A tryptophan, with its broad indole ring, is the most distinctive residue in the loop-rich site considered here. The target is a cupin domain from Solirubrobacter, and the binder is an antibody Fv. All structures and binding effects described here are computed, not measured.

Target sequence: MAALTSPSRSDSVGYGVTLTFETLGADAPLRVRPWDDTLLRVIDGVIALRFDGEERLLSPGGEAIVPAGFHHTMCAVTGEARIVMGYRRAFKGAA

Starting design: VH: EVQLVESGGGLVQPGGSLRLSCAASGFTISDYFMHWVRQAPGKGLEWVASIYAGDGDTYYADSVKGRFTISADTSKNTAYLQMNSLRAEDTAVYYCARGGSRRHLMLMAYWGQGTLVTVSS VL: DIQMTQSPSSLSASVGDRVTITCRASQSISNYLAWYQQKPGKAPKLLIYSASKLQSGVPSRFSGSRSGTDFTLTISSLQPEDFATYYCQQLGSEPLTFGQGTKVEIK

Co-folded model of the target and the binder:
């Protein structure tokens, strides 16, 4: 699990990732990144993360990695939730 | 039956704009990547842009970044390519293609028949 | 960017010939390579995906193989309907890139 170091910092240095912030509600649109792992950390609220046939609940400070090519959904179970996300290029991609 | 129909091509002067449409049927575009690929007369294939219509994730070729915008309207089951600041080298047949299923997301499994864009004075 | 160098640029062959077309990737792309056939005035058609897997409805005379960064499309016994231009495409990273194409002419 890659560490996300700062929710407010955005850079593209060689081993850093660009961080984005997202507020999640009850909607759970289907998501996928074909070539990037998605690295996420919950800042506030609780989210349900579903991928690979499983559901995980993540509380503030909880982290997860969704591998490249995996369809997933994320939604808040607490009304709203705030997360920070980063994308890391993966070479194993979808097959 | 999966079907993709491009429209919106035509003759435009340099610096002008066009919007291409790709009307999809036989599947729900929010489940797939949608691609634009172009082919200049007598030349090979060039990838232009892709979008995952479910979450709006987009990718562009360097040659079109800042000038072209790919988008999708899931309620109309249609992908779009907004082309601004057109140049003569943008002259091509523009194809729409649908991505593959899981594990083959970027694979261009189905193609439309294309729409011609001519950029000329 | 990953460049796909396709060869030959054109070839002429007789019905029944074995035809081999190659693509070389400038970097590793694992097996994330597709082959397309395009006939004049028509859209491309997917033939091979994952370097070697045959798309549904494609005749078994078509096959693909990989050795490192070298990829090969083979037509085991060329038919008159195989007159077309063939393209490889890498799918392993952005930007998606195609080879320059190989025009196959039937004698």
């Amino acid at each position: 699990m890659a560490a996300l170091t700062s929710p407010s910092r955005s850079d593209s240095v060689g081993y850093g990732v660009t961080l984005t912030f997202e507020t999640l509600g009850a909607d759970a649109p289907l998501r996928v990144r074909p070539w990037d792992d998605t690295l996420l950390r919950v800042i506030d609220g609780v989210i349900a993360l579903r991928f690979d046939g499983e559901e995980r609940l993540l509380s503030p400070g909880g982290e997860a990695i969704v591998p490249a090519g995996f369809h997933h959904t994320m939604c808040a179970v607490t009304g709203e939730a705030r997360i920070v996300m980063g994308y890391r290029r993966a070479f194993k991609g979808a097959a | 039956e999966v079907q993709l129909v491009e429209s919106g091509g035509g003759l435009v002067q340099p610096g002008g704009s066009l919007r291409l449409s790709c009307a999809a049927s036989g599947f729900t575009i929010s489940d797939y990547f949608m691609h634009w690929v172009r082919q200049a007369p007598g030349k090979g294939l060039e990838w232009v842009a892709s979008i995952y219509a479910g979450d709006g994730d987009t990718y562009y070729a360097d040659s079109v970044k800042g000038r072209f915008t790919i988008s999708a309207d899931t309620s109309k089951n249609t992908a779009y390519l907004q082309m601004n600041s057109l140049r003569a080298e943008d002259t091509a047949v523009y194809y729409c293609a649908r991505g593959g299923s899981r594990r083959h997301l970027m694979l261009m499994a189905y193609w439309g028949q294309g729409t011609l864009v001519t950029v000329s004075s | 960017d990953i460049q796909m160098t396709q060869s030959p640029s054109s070839l002429s062959a007789s019905v029944g010939d074995r035809v081999t077309i190659t693509c070389r990737a400038s970097q590793s792309i694992s097996n994330y390579l597709a082959w397309y056939q395009q006939k004049p005035g028509k859209a491309p058609k997917l033939l091979i995906y994952s370097a070697s897997k045959l798309q549904s409805g494609v005749p078994s005379r078509f096959s693909g193989s990989r050795s490192g960064t070298d990829f090969t499309l083979t037509i085991s016994s060329l038919q008159p309907e195989d007159f077309a231009t063939y393209y490889c495409q890498q799918l392993g990273s952005e930007p998606l890139t195609f080879g320059q194409g190989t025009k196959v002419e039937i004698k």

Binder residues carry H: for the heavy chain or L: for the light chain, and target residues have no prefix. Numbering runs sequentially along each chain and follows no antibody scheme.

At the start, the tryptophan, W35, lies against H:Y59, H:M106, L:E94 and L:L96. Its neighbour P34 meets H:F33, H:Y59, H:L105 and H:M106, while H:D57 forms a salt bridge with R33. Each variant is made from the best design so far, the incumbent, and judged against it.

What follows from swapping Y to N at position H:52, in CDR-H2?

Prediction: Binding is diminished. The tyrosine rests against R31, V32 and H71 and hydrogen-bonds to H71. The variant cannot be placed reliably, but asparagine is probably too small and polar to replace that ring.

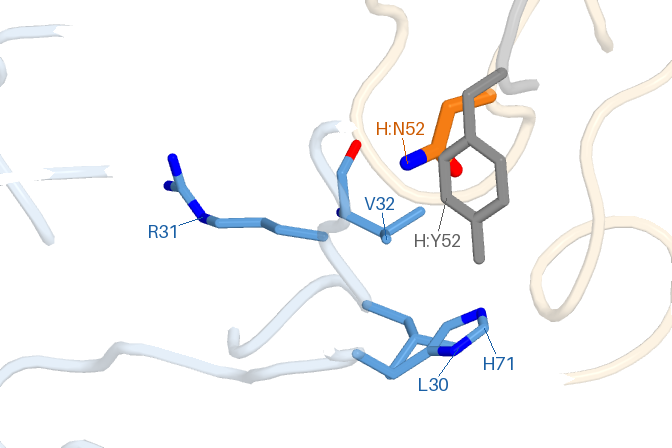
Y to N at H:52 beside L30, R31, V32 and H71, with the old side chain gray, the new one orange and target residues blue, as in all close-ups. These views use one predicted model apiece and draw its polar contacts as dashes; the description keeps to bonds found in a majority of the models.

How does CDR-L3 take L to V at position L:91 with E to V at position L:94?

Prediction: The pair weakens binding. Originally the L:L91 backbone hydrogen-bonds to W35, and L:E94 lies against it. No dependable pose emerges, so neither swap can be singled out.

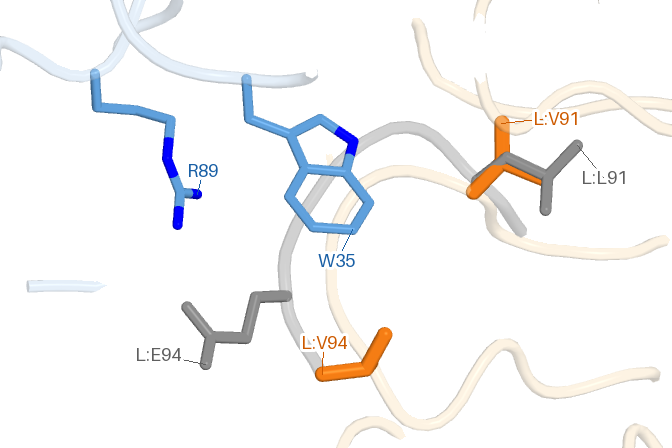
The valine swaps at L:91 and L:94, with W35 and R89.

What about T to S at position H:28, in CDR-H1?

Prediction: Binding is essentially unchanged, and the incumbent stays. Neither residue keeps steady contact with the target, so the lost methyl group probably has little to do there.

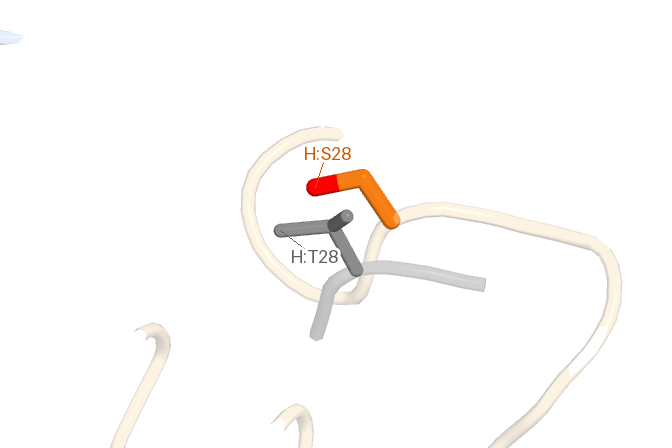
T to S at H:28, with no target residue near enough to draw.

What does S to D at position L:93, in CDR-L3, do?

Prediction: It boosts binding and gives a new incumbent. Serine only grazes W35, whereas aspartate forms a salt bridge with R89. Pairing a carboxylate with this positive strand residue is the likely gain.

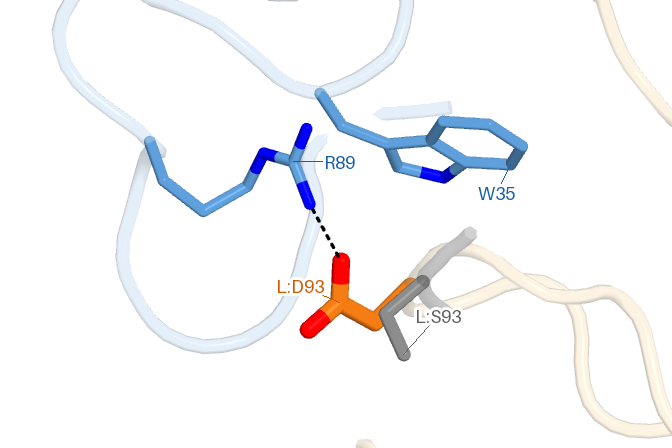
S to D at L:93, with W35 and R89.

How does L to F at position H:105, in CDR-H3, fare with D to N at position L:93?

Prediction: Binding falls sharply. In the incumbent, the leucine sits against P34 and G69, and the aspartate pairs with R89. The new pose is uncertain; added bulk, lost charge or both could be responsible.

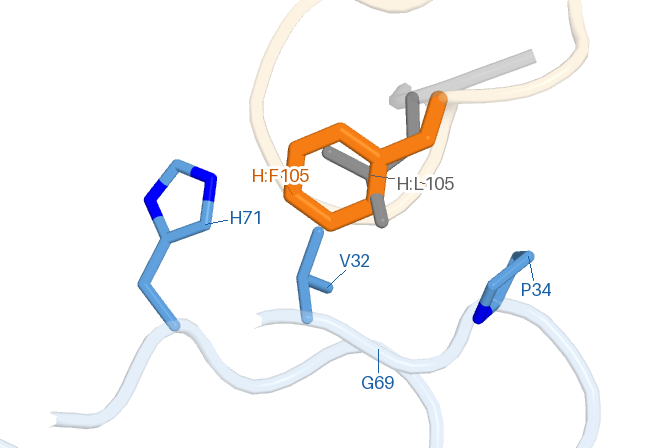
L to F at H:105, with V32, P34, G69 and H71.

And L to Y at position H:105 alone?

Prediction: This diminishes binding, again without a trustworthy pose. With L:D93 retained, the loss belongs to H:105, suggesting that the space by P34 and G69 suits an aliphatic side chain better than a ring.

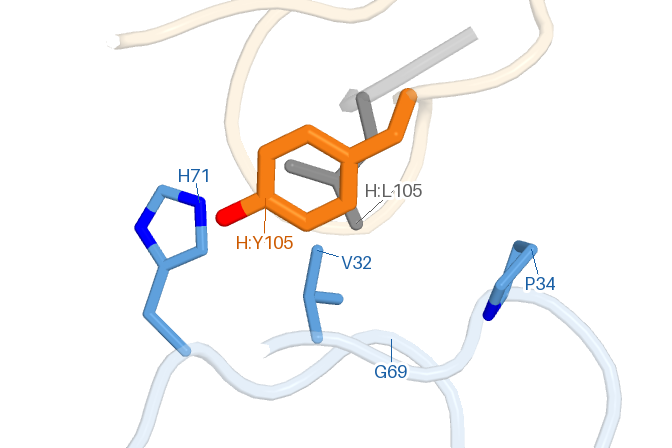
L to Y at H:105, with V32, P34, G69 and H71.

What comes of R to W at position H:103 plus L to W at position L:96?

Prediction: Binding is greatly diminished. H:R103 only brushes A95, while L:L96 nestles against W35. Crowding at W35 is plausible, but the variant has no reliable placement and the swaps are not separated.

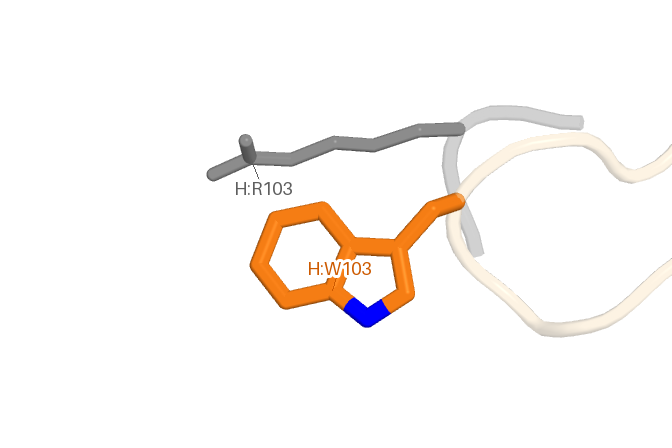
R to W at H:103, with the variant laid onto the earlier pose and no target residue near enough to draw.

What happens with Y to F at position H:52 and L to Y at position L:91?

Prediction: Together they boost binding, and both are carried forward. In the incumbent H:Y52 contacts only V32, whereas phenylalanine reaches L30, R31, V32 and H71. L:Y91 keeps the backbone hydrogen bond to W35, though L:Y32 loses contact with K92, G93 and A95. The ring may seat better without its hydroxyl, but either swap could contribute.

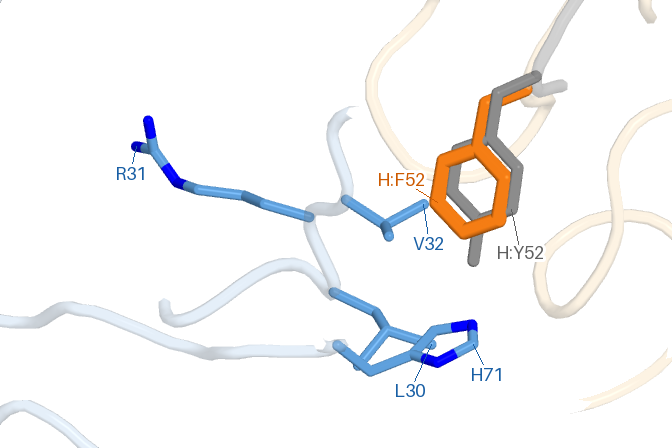
Y to F at H:52, with L30, R31, V32 and H71.

How about M to W at position H:106 with D to Y at position L:93?

Prediction: A steep drop in binding follows. The flexible methionine fits against P34 and W35, and the aspartate now pairs with both R89 and K92. The variant's pose is unresolved, but tyrosine cannot form salt bridges, and tryptophan may be too bulky.

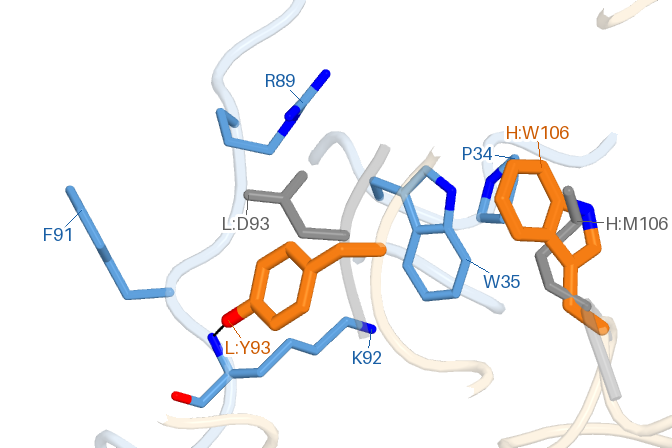
D to Y at L:93 and M to W at H:106, with P34, W35, R89, F91 and K92.

What is the effect of F to V at position H:52 and Y to V at position H:59?

Prediction: They diminish binding severely. H:V52 reaches only V32, and H:V59 loses the tyrosine's hold on P34 and W35. The H:D55 hydrogen bond to the V32 backbone and the H:D57 salt bridge also vanish, although L:Y32 picks up F91. The rings may help seat all of CDR-H2.

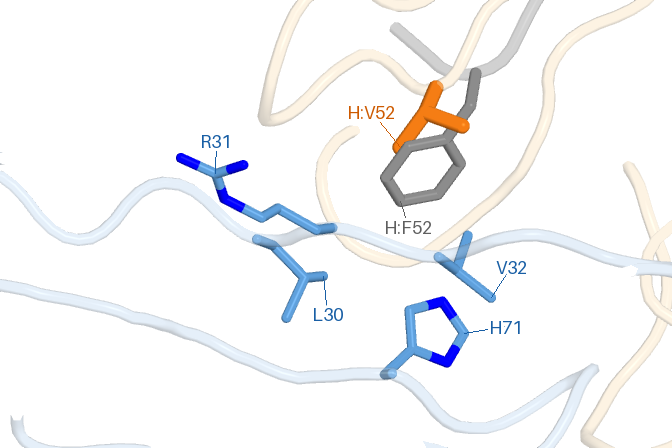
F to V at H:52, with L30, R31, V32 and H71.

What if charges are reversed, with R to D at position H:102 and E to R at position L:94?

Prediction: Binding gets a boost, and this variant takes over. H:102 goes from grazing the target's D52 to grazing H71. L:94 stays against W35 but trades a salt bridge with R89 for one with D36, despite lying near the like charge of R89. The L:G92 backbone gains a hydrogen bond to W35. Which swap matters more is unclear.

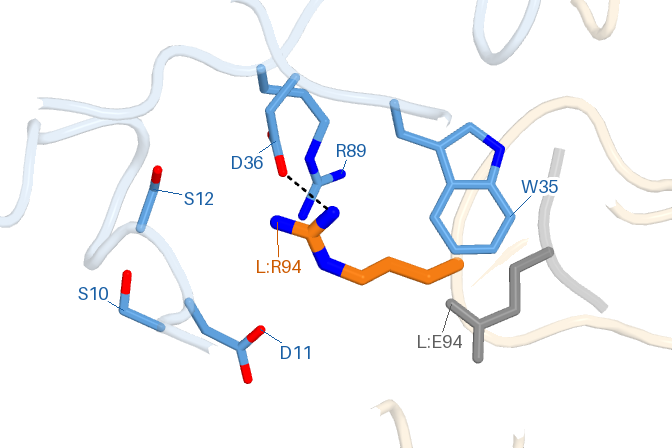
E to R at L:94, with W35, D36, R89 and nearby S10, D11 and S12.

Where do D to E at position H:55 and D to S at position L:93 lead?

Prediction: Binding is much weaker, and the pose shifts. H:D55 touches R31 and hydrogen-bonds to the V32 backbone; the longer glutamate instead meets P34 and pairs with R33, close to the negative D36. H:D57 loses R33, and L:S93 gives up R89. New contacts from H:D31 and H:D102 around H71 apparently do not compensate.

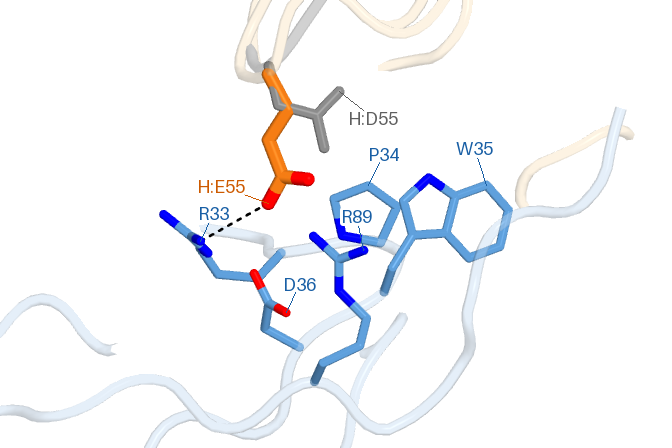
D to E at H:55, with the old binder laid onto the new pose, beside R33, P34, W35, D36 and R89.

How do G to S at position H:54 and L to V at position H:105 compare with the incumbent?

Prediction: They boost binding, and both are kept. Glycine hardly reaches P29 and L30, while serine rests on L30 and hydrogen-bonds to its backbone. Valine keeps leucine's contacts with V32 and P34 and adds G69 and H71. H:D31 and H:D102 gain hydrogen bonds to H71, and H:D102 meets F70, though some contacts with R31, R33 and W35 lapse. The smaller valine may let CDR-H3 settle closer, but the credit is shared.

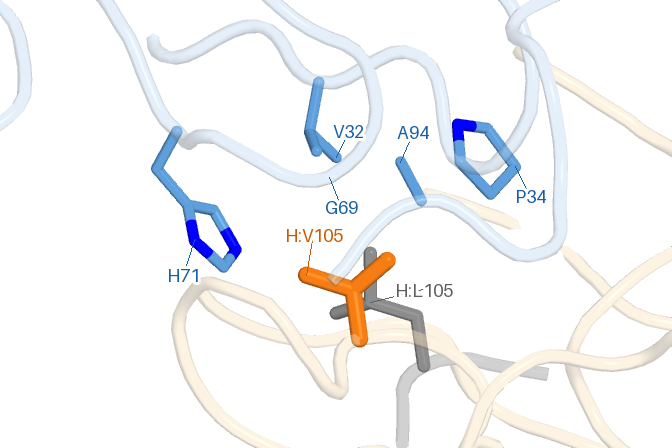
L to V at H:105, with V32, P34, G69, H71 and A94.

What results from G to Y at position L:92 with R to P at position L:94?

Prediction: Binding is diminished. Glycine skims W35 and K92, whereas tyrosine lies against K92 and bonds to it through the backbone. Proline keeps arginine's contact with W35, but the L:Y91 hydrogen bond to W35 disappears, perhaps because the loop is reshaped.

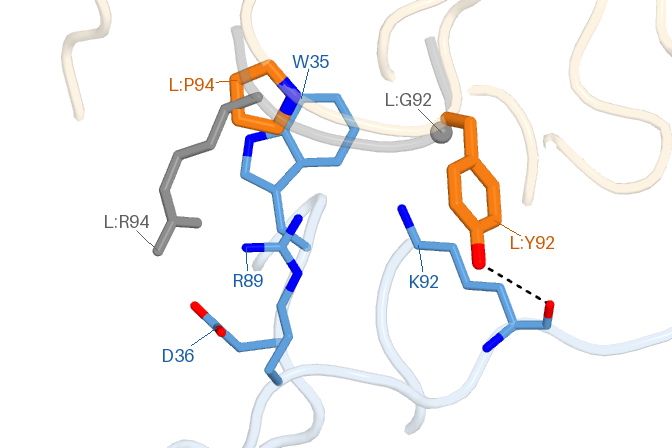
G to Y at L:92 and R to P at L:94, with W35, D36, R89 and K92.

What does CDR-H2 make of F to W at position H:52 and S to Y at position H:54?

Prediction: These swaps reduce binding. Tryptophan retains L30, V32 and H71 but loses R31, while tyrosine keeps the bond to the L30 backbone and adds P29. H:D57 loses its salt bridge and H:V105 leaves H71, so the added bulk may displace neighbours.

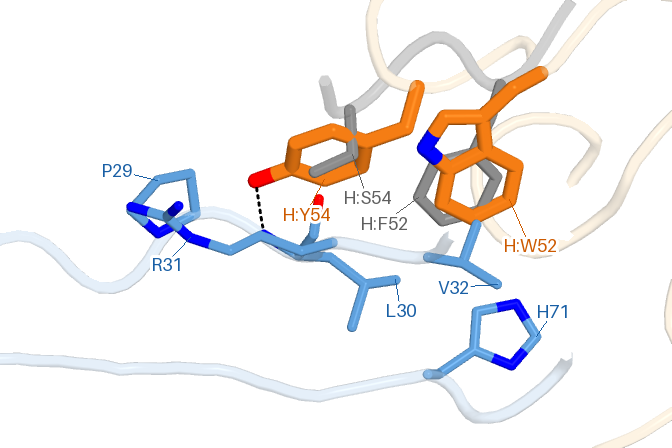
F to W at H:52 and S to Y at H:54, with P29, L30, R31, V32 and H71.

How does binding respond to R to K at position H:103 and R to S at position L:94?

Prediction: It holds about level, and the incumbent remains. Lysine, like arginine, lies against F70 and makes a backbone-to-backbone hydrogen bond with G69. Serine still touches W35 and removes the like charge near R89. A hydrogen bond from L:G92 to W35 appears, while the H:D57 salt bridge goes.

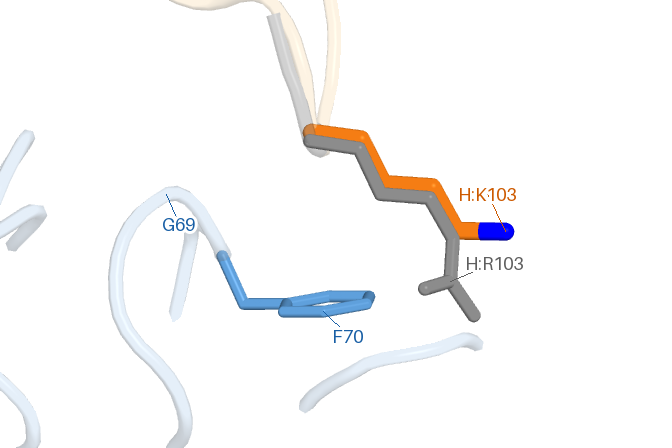
R to K at H:103, with G69 and F70.

What does R to P at position L:94 do alone?

Prediction: Binding barely changes, so the swap is not kept. Proline maintains contact with W35, and the L:G92 backbone gains a hydrogen bond to K92. The earlier loss therefore probably comes from L:Y92, alone or combined with proline.

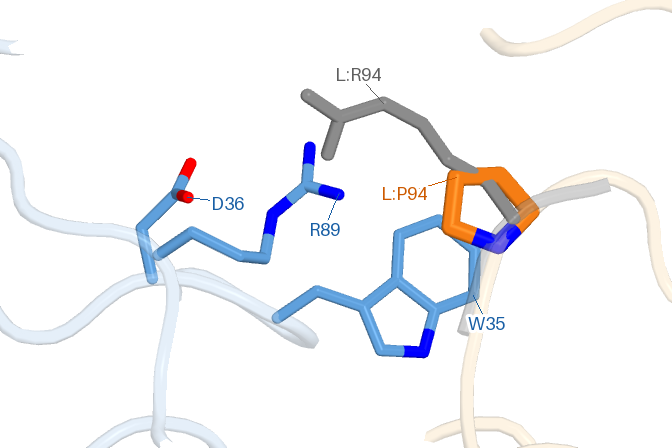
R to P at L:94, with W35, D36 and R89.

The best design overall carries H:F52, H:S54, H:D102, H:V105, L:Y91, L:D93 and L:R94. Its interface is confidently modelled, and it is predicted to bind far better than the start.

Final design: VH: EVQLVESGGGLVQPGGSLRLSCAASGFTISDYFMHWVRQAPGKGLEWVASIFASDGDTYYADSVKGRFTISADTSKNTAYLQMNSLRAEDTAVYYCARGGSDRHVMLMAYWGQGTLVTVSS VL: DIQMTQSPSSLSASVGDRVTITCRASQSISNYLAWYQQKPGKAPKLLIYSASKLQSGVPSRFSGSRSGTDFTLTISSLQPEDFATYYCQQYGDRPLTFGQGTKVEIK

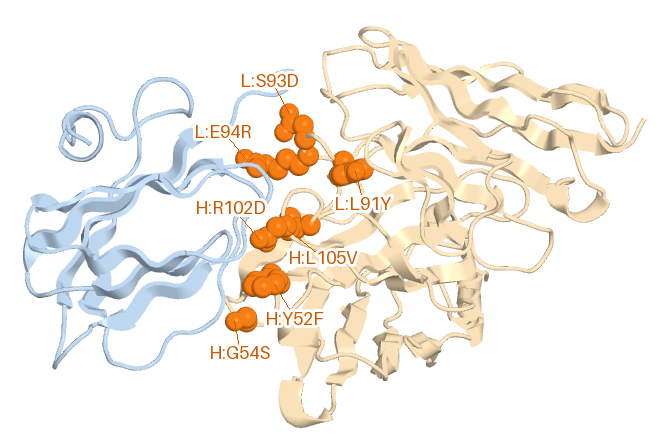
The whole final complex, with the target pale blue, the binder pale orange and side chains that differ from the start as orange spheres.

The predictions favor a binder that surrounds P34 and W35 with aromatic and aliphatic side chains, here H:F33, H:Y59, H:M106 and L:L96, while the L:91 backbone hydrogen-bonds to W35. They favor a phenylalanine-sized ring at H:52 across L30, R31, V32 and H71, and a compact aliphatic residue at H:105.

Among polar contacts, the clearest preference is aspartate at L:93, facing R89. The best design also uses H:D57 against R33, and H:S54, H:D55 and H:D102 to bond with the target's backbone. L:94 tolerates varied side chains, and H:103 accepts lysine as well as arginine.

The predictions argue against rings at H:105 and small residues at H:52. Removing the charge at L:93, lengthening H:55, or placing large aromatics at H:54, H:106, L:92 or L:96 also looks risky, although that evidence comes from paired swaps.